Mutating a minibinder against an Elysia Band 7 protein

The starting design is a 63-residue minibinder that lays two helices against a Band 7 domain-containing protein from Elysia. All structures and binding outcomes here come from calculation rather than experiment.

Target sequence, possibly a single domain: MGFETCGPDEVLVVSGCCHEHSRFISNGRVFVWPSIQQVQRLPANLMTLSVENLKAHSKNGIQVSVLGVAEVKICKNVQDILRVAAENCLGKTEEQIGNILREIVQGHQRAVIGAMNIEDIYCDRKKFSLAVFEQASNDVINMGFQLVSFKVENVLDEEGYLMARKAERARNEATQH

Starting binder: PSDDEEENLYMFQFNIKQYEKLMQKLIDKKWPKASPEEQEELLKNYEESMEDIKASLYKQFFN

Folding the sequences together gives this model.
Amino acid sequence: MGFETCGPDEVLVVSGCCHEHSRFISNGRVFVWPSIQQVQRLPANLMTLSVENLKAHSKNGIQVSVLGVAEVKICKNVQDILRVAAENCLGKTEEQIGNILREIVQGHQRAVIGAMNIEDIYCDRKKFSLAVFEQASNDVINMGFQLVSFKVENVLDEEGYLMARKAERARNEATQH
Amino acid sequence: PSDDEEENLYMFQFNIKQYEKLMQKLIDKKWPKASPEEQEELLKNYEESMEDIKASLYKQFFN
């Protein structure tokens, strides 16, 4: 234990009995008294999370699949918020923390899918992405993290609804003459 | 961040409001048990923290 070091990609949390009195070390060295103090490492790097919702139903009842990407990071510049993150991440690996955050964003993405028509989800991806960002940011911030970005990578119209509607409209226009 | 300046301004302001809510919640936990001197320190810490948050968010959305 003794001397502990950390780079810019993590924050050391040094505590004796509870996190309210914890010290936070970023990019430096600290001596940790063996058997008296505890050290916990929090990831400070940007975490990229794949957020999938497969075969979800839009507001108008059409099956759509959405692949989004969220970028999150810990808010290391404010100790009160960093303490919130330390409390929520106690005893968890970076993978486990990432999974919790991914599930938060995934739940909000599914809720937004159900609140929008498939036409808007497919054609107005900025509106969709902003809605997910707004709804997810509150829960991510309450965990002590920052939602840096959310972007839609892919939207799949599982039923071919949009193409079927386009073909029907073209056929109707052709028969009016 | 996006390429749309209006969207970035909206997201910036939205996040500031969410952090204000979180910081207020943290103060509310401590306020009833705090002495007058501790209450003054909580308000000072809130102001300093919100300045740091705004600076970080500004860099994220406009830098």

Along binder helix 1, Y10, M11, F14 and N15 cover target L130, F133 and E134. Further on, binder Q18, Y19, L22, M23 and L26 meet a hydrophobic patch formed by target I81, V84 and I141. Helix 2 runs past target D80 and V78 to a strand bearing Q146 and V148. This design is the first template, and each variant is made from and compared with the current template, which changes only when a variant outranks it.

P1I+M23H is predicted to impair binding severely. In the template, binder P1 rests on target V148 and binder M23 on target I81, but the variant has no reliable placement. A polar histidine may suit the isoleucine poorly, although its effect cannot be separated from that of P1I.

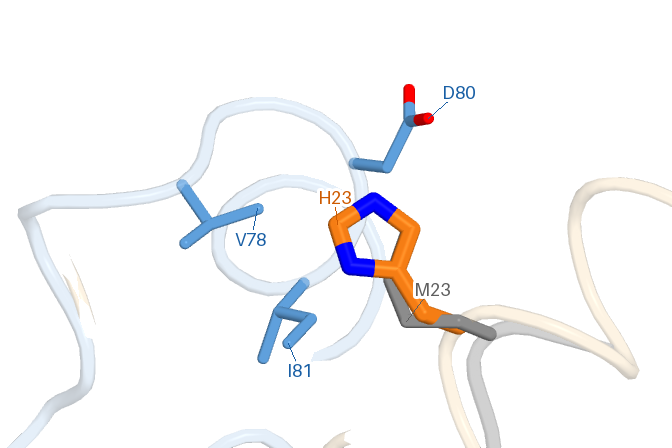
M23H beside target V78, D80 and I81, with the old side chain gray, the new one orange and target residues blue. These views use one predicted model apiece and draw its polar contacts as dashes; the description keeps to bonds found in a majority of the models.

Y10E+L22I ranks far lower, with no dependable bound structure. Binder Y10 had covered target L130 and hydrogen-bonded to E134, while binder L22 had bridged target I81 and I141. The new glutamate could repel E134, and the branching of isoleucine could fit the patch badly. Either or both may be responsible.

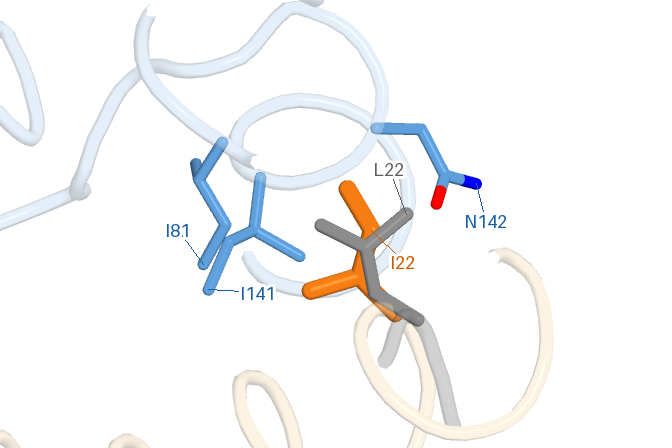
L22I with target I81, I141 and N142.

The calculation strongly disfavors L22Q. Glutamine still reaches target I81 and I141, so the likely cost is a polar amide pressed between two hydrocarbon side chains. Nearby, binder Y19 loses its hydrogen bond to the target F145 backbone. A residue can evidently keep its neighbors while offering them unsuitable chemistry.

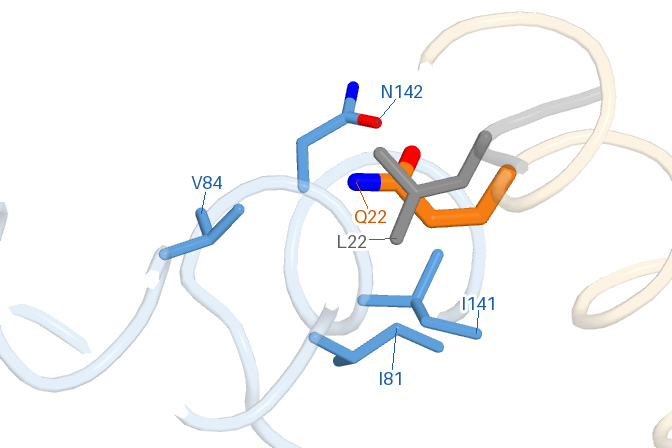
L22Q among target I81, V84, I141 and N142.

I16V leaves predicted binding about unchanged. Neither side chain makes lasting contact with the target, which probably explains why removing one carbon matters so little. The template keeps I16.

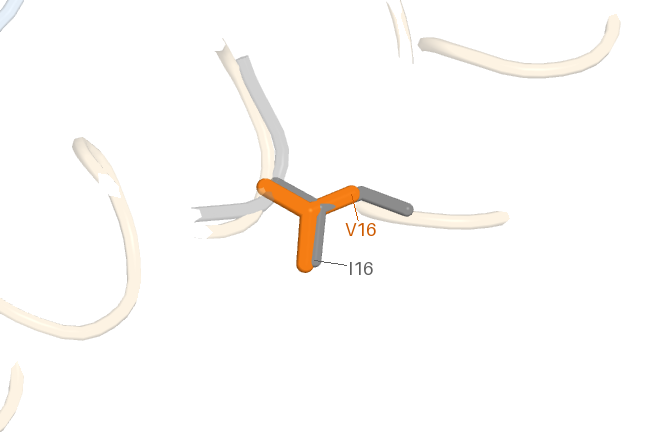
I16V, with no target residue near enough to draw.

Y19K+L22G is predicted to diminish binding greatly. Both original side chains lie against target I81 and I141, and the tyrosine also hydrogen-bonds to the F145 backbone. The variant cannot be placed with confidence. Introducing a charge while deleting a neighboring side chain plausibly dismantles this hydrophobic contact, and glycine may also weaken the helix.

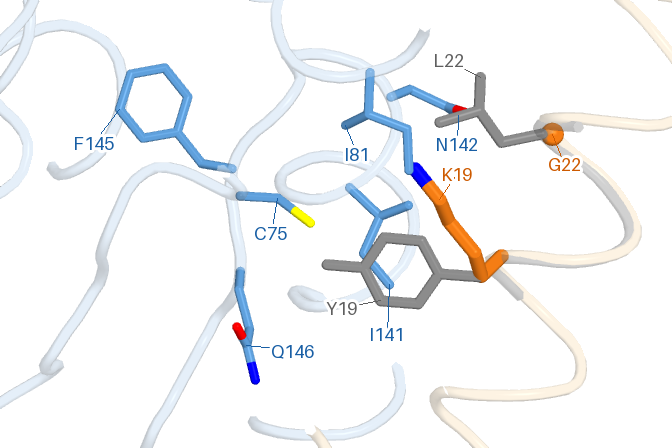
Y19K+L22G laid onto the template's pose, near target C75, I81, I141 and F145.

Y10S ranks lower. Serine keeps neither the ring's contacts with target L130 and E134 nor its hydrogen bond to E134. A salt bridge appears between binder D4 and target K126 without making up the loss. Both residues carry a hydroxyl, so the reach and broad surface of tyrosine seem to be what counts.

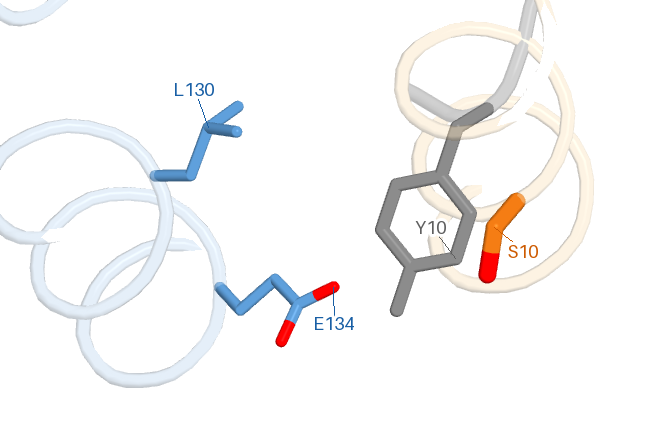
Y10S opposite target L130 and E134.

With E7Y, the ranking hardly moves, and the template stays. Glutamate only grazes target K126 and L130, and tyrosine finds no steady partner. Contacts elsewhere shift just as they do with L22Q, including the lost bond to target F145, which suggests that the L22Q penalty arises at position 22 itself.

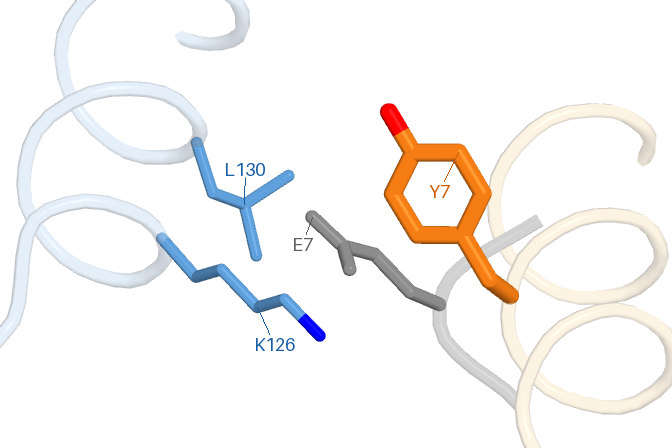
E7Y near target K126 and L130.

F14T+D52I is predicted to improve binding and becomes the template. Binder D52 scarcely reaches target N77 and V78, whereas isoleucine settles against both, offering the valine a nonpolar partner. Threonine retains the contact of phenylalanine with target E134, and binder Q18 gains a hydrogen bond to that residue's backbone and a contact with target S137. The smaller side chain may let helix 1 seat better, but neither mutation is tested alone.

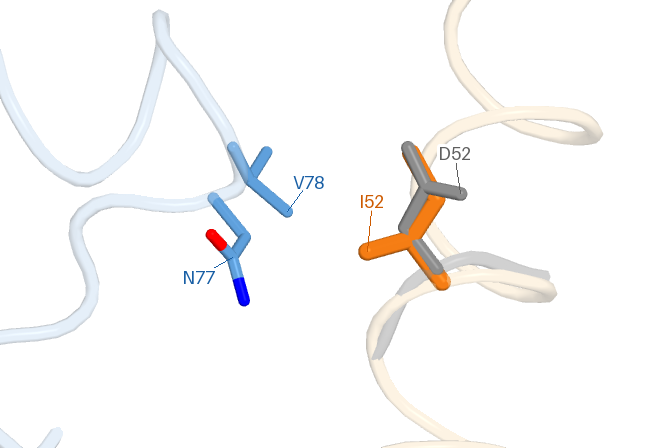
D52I with target N77 and V78.

E7S+L26W is heavily disfavored by the calculation. Serine largely gives up the glutamate's contact with target K126, while tryptophan meets the same target D80 and V84 as leucine. Farther away, binder Q60 loses its bond to the target V148 backbone, and binder F61 leaves target F133. The bulky indole might shift the binder, though removing an acid beside K126 could also contribute.

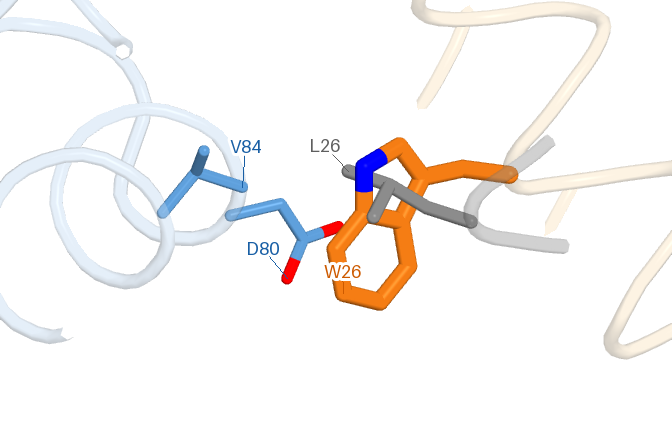
L26W beside target D80 and V84.

L57Y is predicted to impair binding. Tyrosine lies against target Q146, which leucine only brushes, while binder Q18 loses contact with target S137. These changes do not clearly explain the result, but they show that a fuller contact need not raise the ranking.

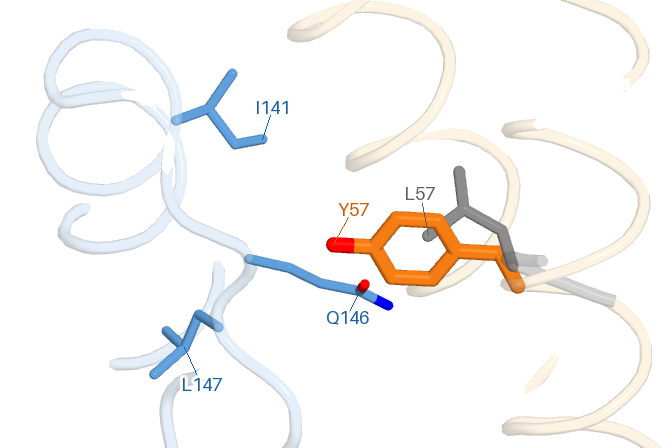
L57Y with target I141, Q146 and L147.

The calculation disfavors F61L. The phenylalanine ring rests on target F133, whereas leucine merely skims target V148. Binder Q18 and Q60 also lose their hydrogen bonds to the target backbone, although other contacts form. Position 61 may need the length or flat shape of an aromatic side chain.

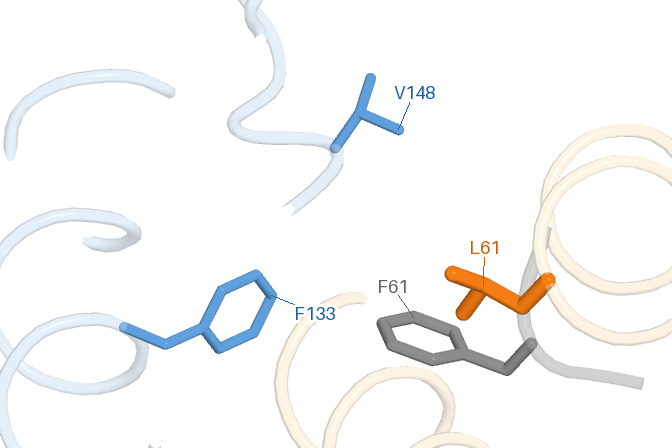
F61L near target F133 and V148.

Q18D is predicted to boost binding and joins F14T+D52I in the template. Aspartate stays against target S137, N138 and I141, trading the hydrogen bond to the E134 backbone for bonds to S137 and the N138 backbone. Binder N15 gains hydrogen bonds to target S137 and Q146. A short acceptor appears to organize this polar cluster well enough to outweigh contacts lost at binder Q60 and F61.

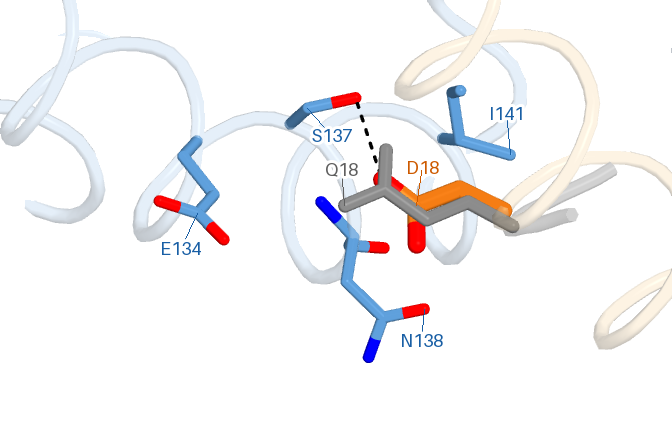
Q18D among target E134, S137, N138 and I141.

D18I+K25L ranks lower. Isoleucine touches the same target residues as aspartate but cannot supply its hydrogen bonds, and binder N15 also loses its bond to target S137. Binder K25 had only a marginal contact with target N142, and leucine has no steady one. The broken polar network is the likelier cause, although the pair leaves that unproven.

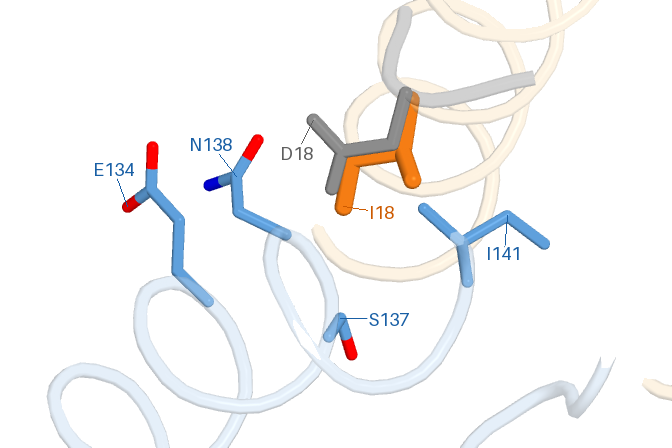
D18I with target E134, S137, N138 and I141.

For S49L+S56Y, predicted binding is sharply diminished. In the template, binder S49 sits against target V78 and binder S56 just reaches target N77. The variant yields no trustworthy complex. One or both larger side chains may crowd the place where helix 2 passes this target loop.

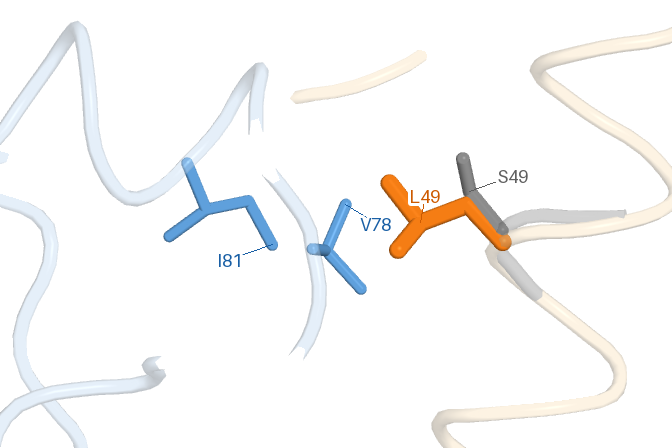
S49L laid onto the template's pose, beside target V78 and I81.

D3E ranks about level with the template and is not kept. The longer acid turns a glancing contact with target K126 into a salt bridge. Such a pair on a terminal loop may be worth little, because water competes for both charges.

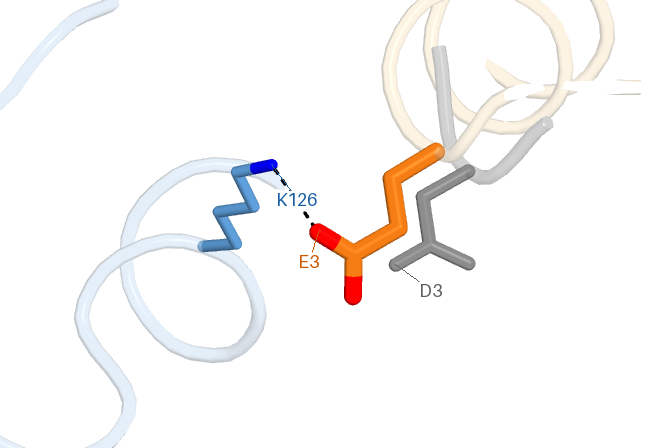
D3E and target K126.

Q60E+F61Y is favored by the calculation and is carried forward. Glutamate replaces the glutamine's hydrogen bonds to target K73 and Q146 with a salt bridge to K73, while remaining against V148. The phenylalanine, by now in only faint contact, gains a hydroxyl, and the resulting tyrosine hydrogen-bonds to the target V148 backbone. Binder P1, D4 and M11 also pick up contacts. Both mutations plausibly help secure the binder to the target's strands, in unknown shares.

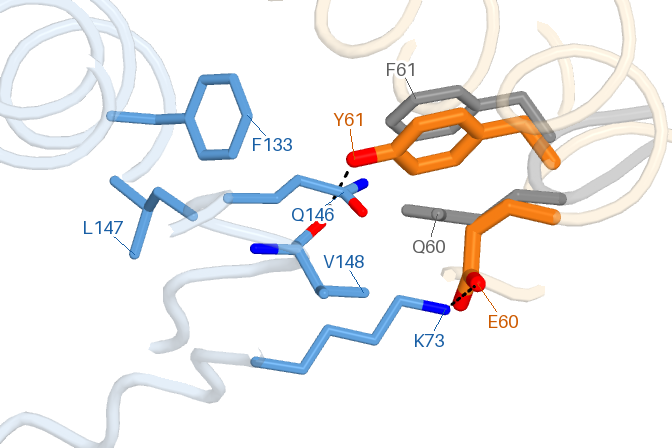
Q60E+F61Y with target K73, F133, Q146, L147 and V148.

E60Y+Y61M is predicted to diminish binding. Tyrosine at position 60 touches target K73 and V148 but has no charge for the salt bridge, and methionine loses the bond to the V148 backbone. Binder N15 also gives up its bond to target Q146. Bulk alone seems a poor substitute for these polar interactions.

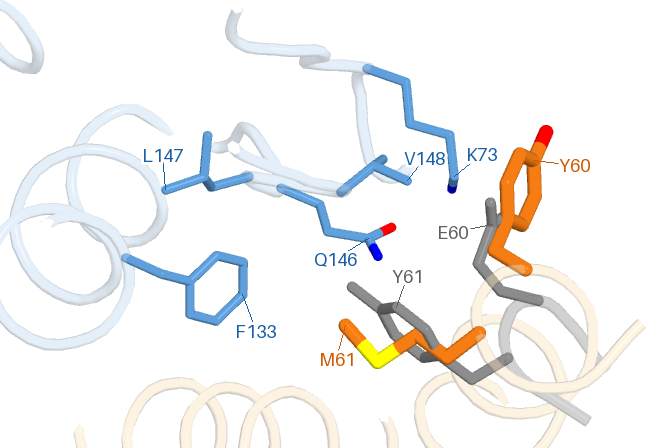
E60Y+Y61M with target K73, F133, Q146, L147 and V148.

The best design overall carries F14T+Q18D+D52I+Q60E+F61Y. It ranks far higher than the starting design, and its interface is predicted with confidence.

Final binder: PSDDEEENLYMFQTNIKDYEKLMQKLIDKKWPKASPEEQEELLKNYEESMEIIKASLYKEYFN

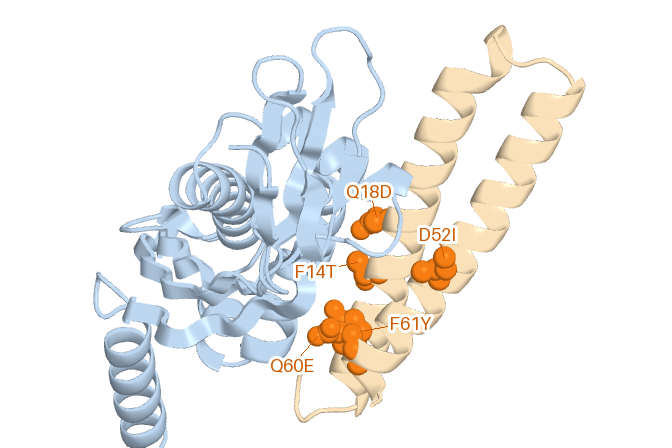
The final complex, with the target pale blue, the binder pale orange and side chains that differ from the start as orange spheres.

The predictions favor a binder that covers target I81, V84 and I141 with largely hydrophobic side chains, here Y19, L22, M23, L26 and I53. The evidence is clearest for binder L22. Farther along helix 1, they favor the long aromatic Y10 over target L130 and E134, and a short acceptor, D18, working with N15 around target S137. On helix 2, the favored design places nonpolar I52 against target V78, acidic E60 beside target K73, and Y61 within bonding distance of the target V148 backbone. Those gains come from pairs, I52 with T14 and E60 with Y61.

The calculations argue against a polar residue at binder position 22, a small one at 10, tyrosine at 57 and loss of the ring at 61. Paired mutations also counsel caution about extra bulk at 26, 49 and 56, and about removing the acids at 18 and 60. Single changes at peripheral positions 3, 7 and 16 bring no predicted gain, even when one adds a salt bridge.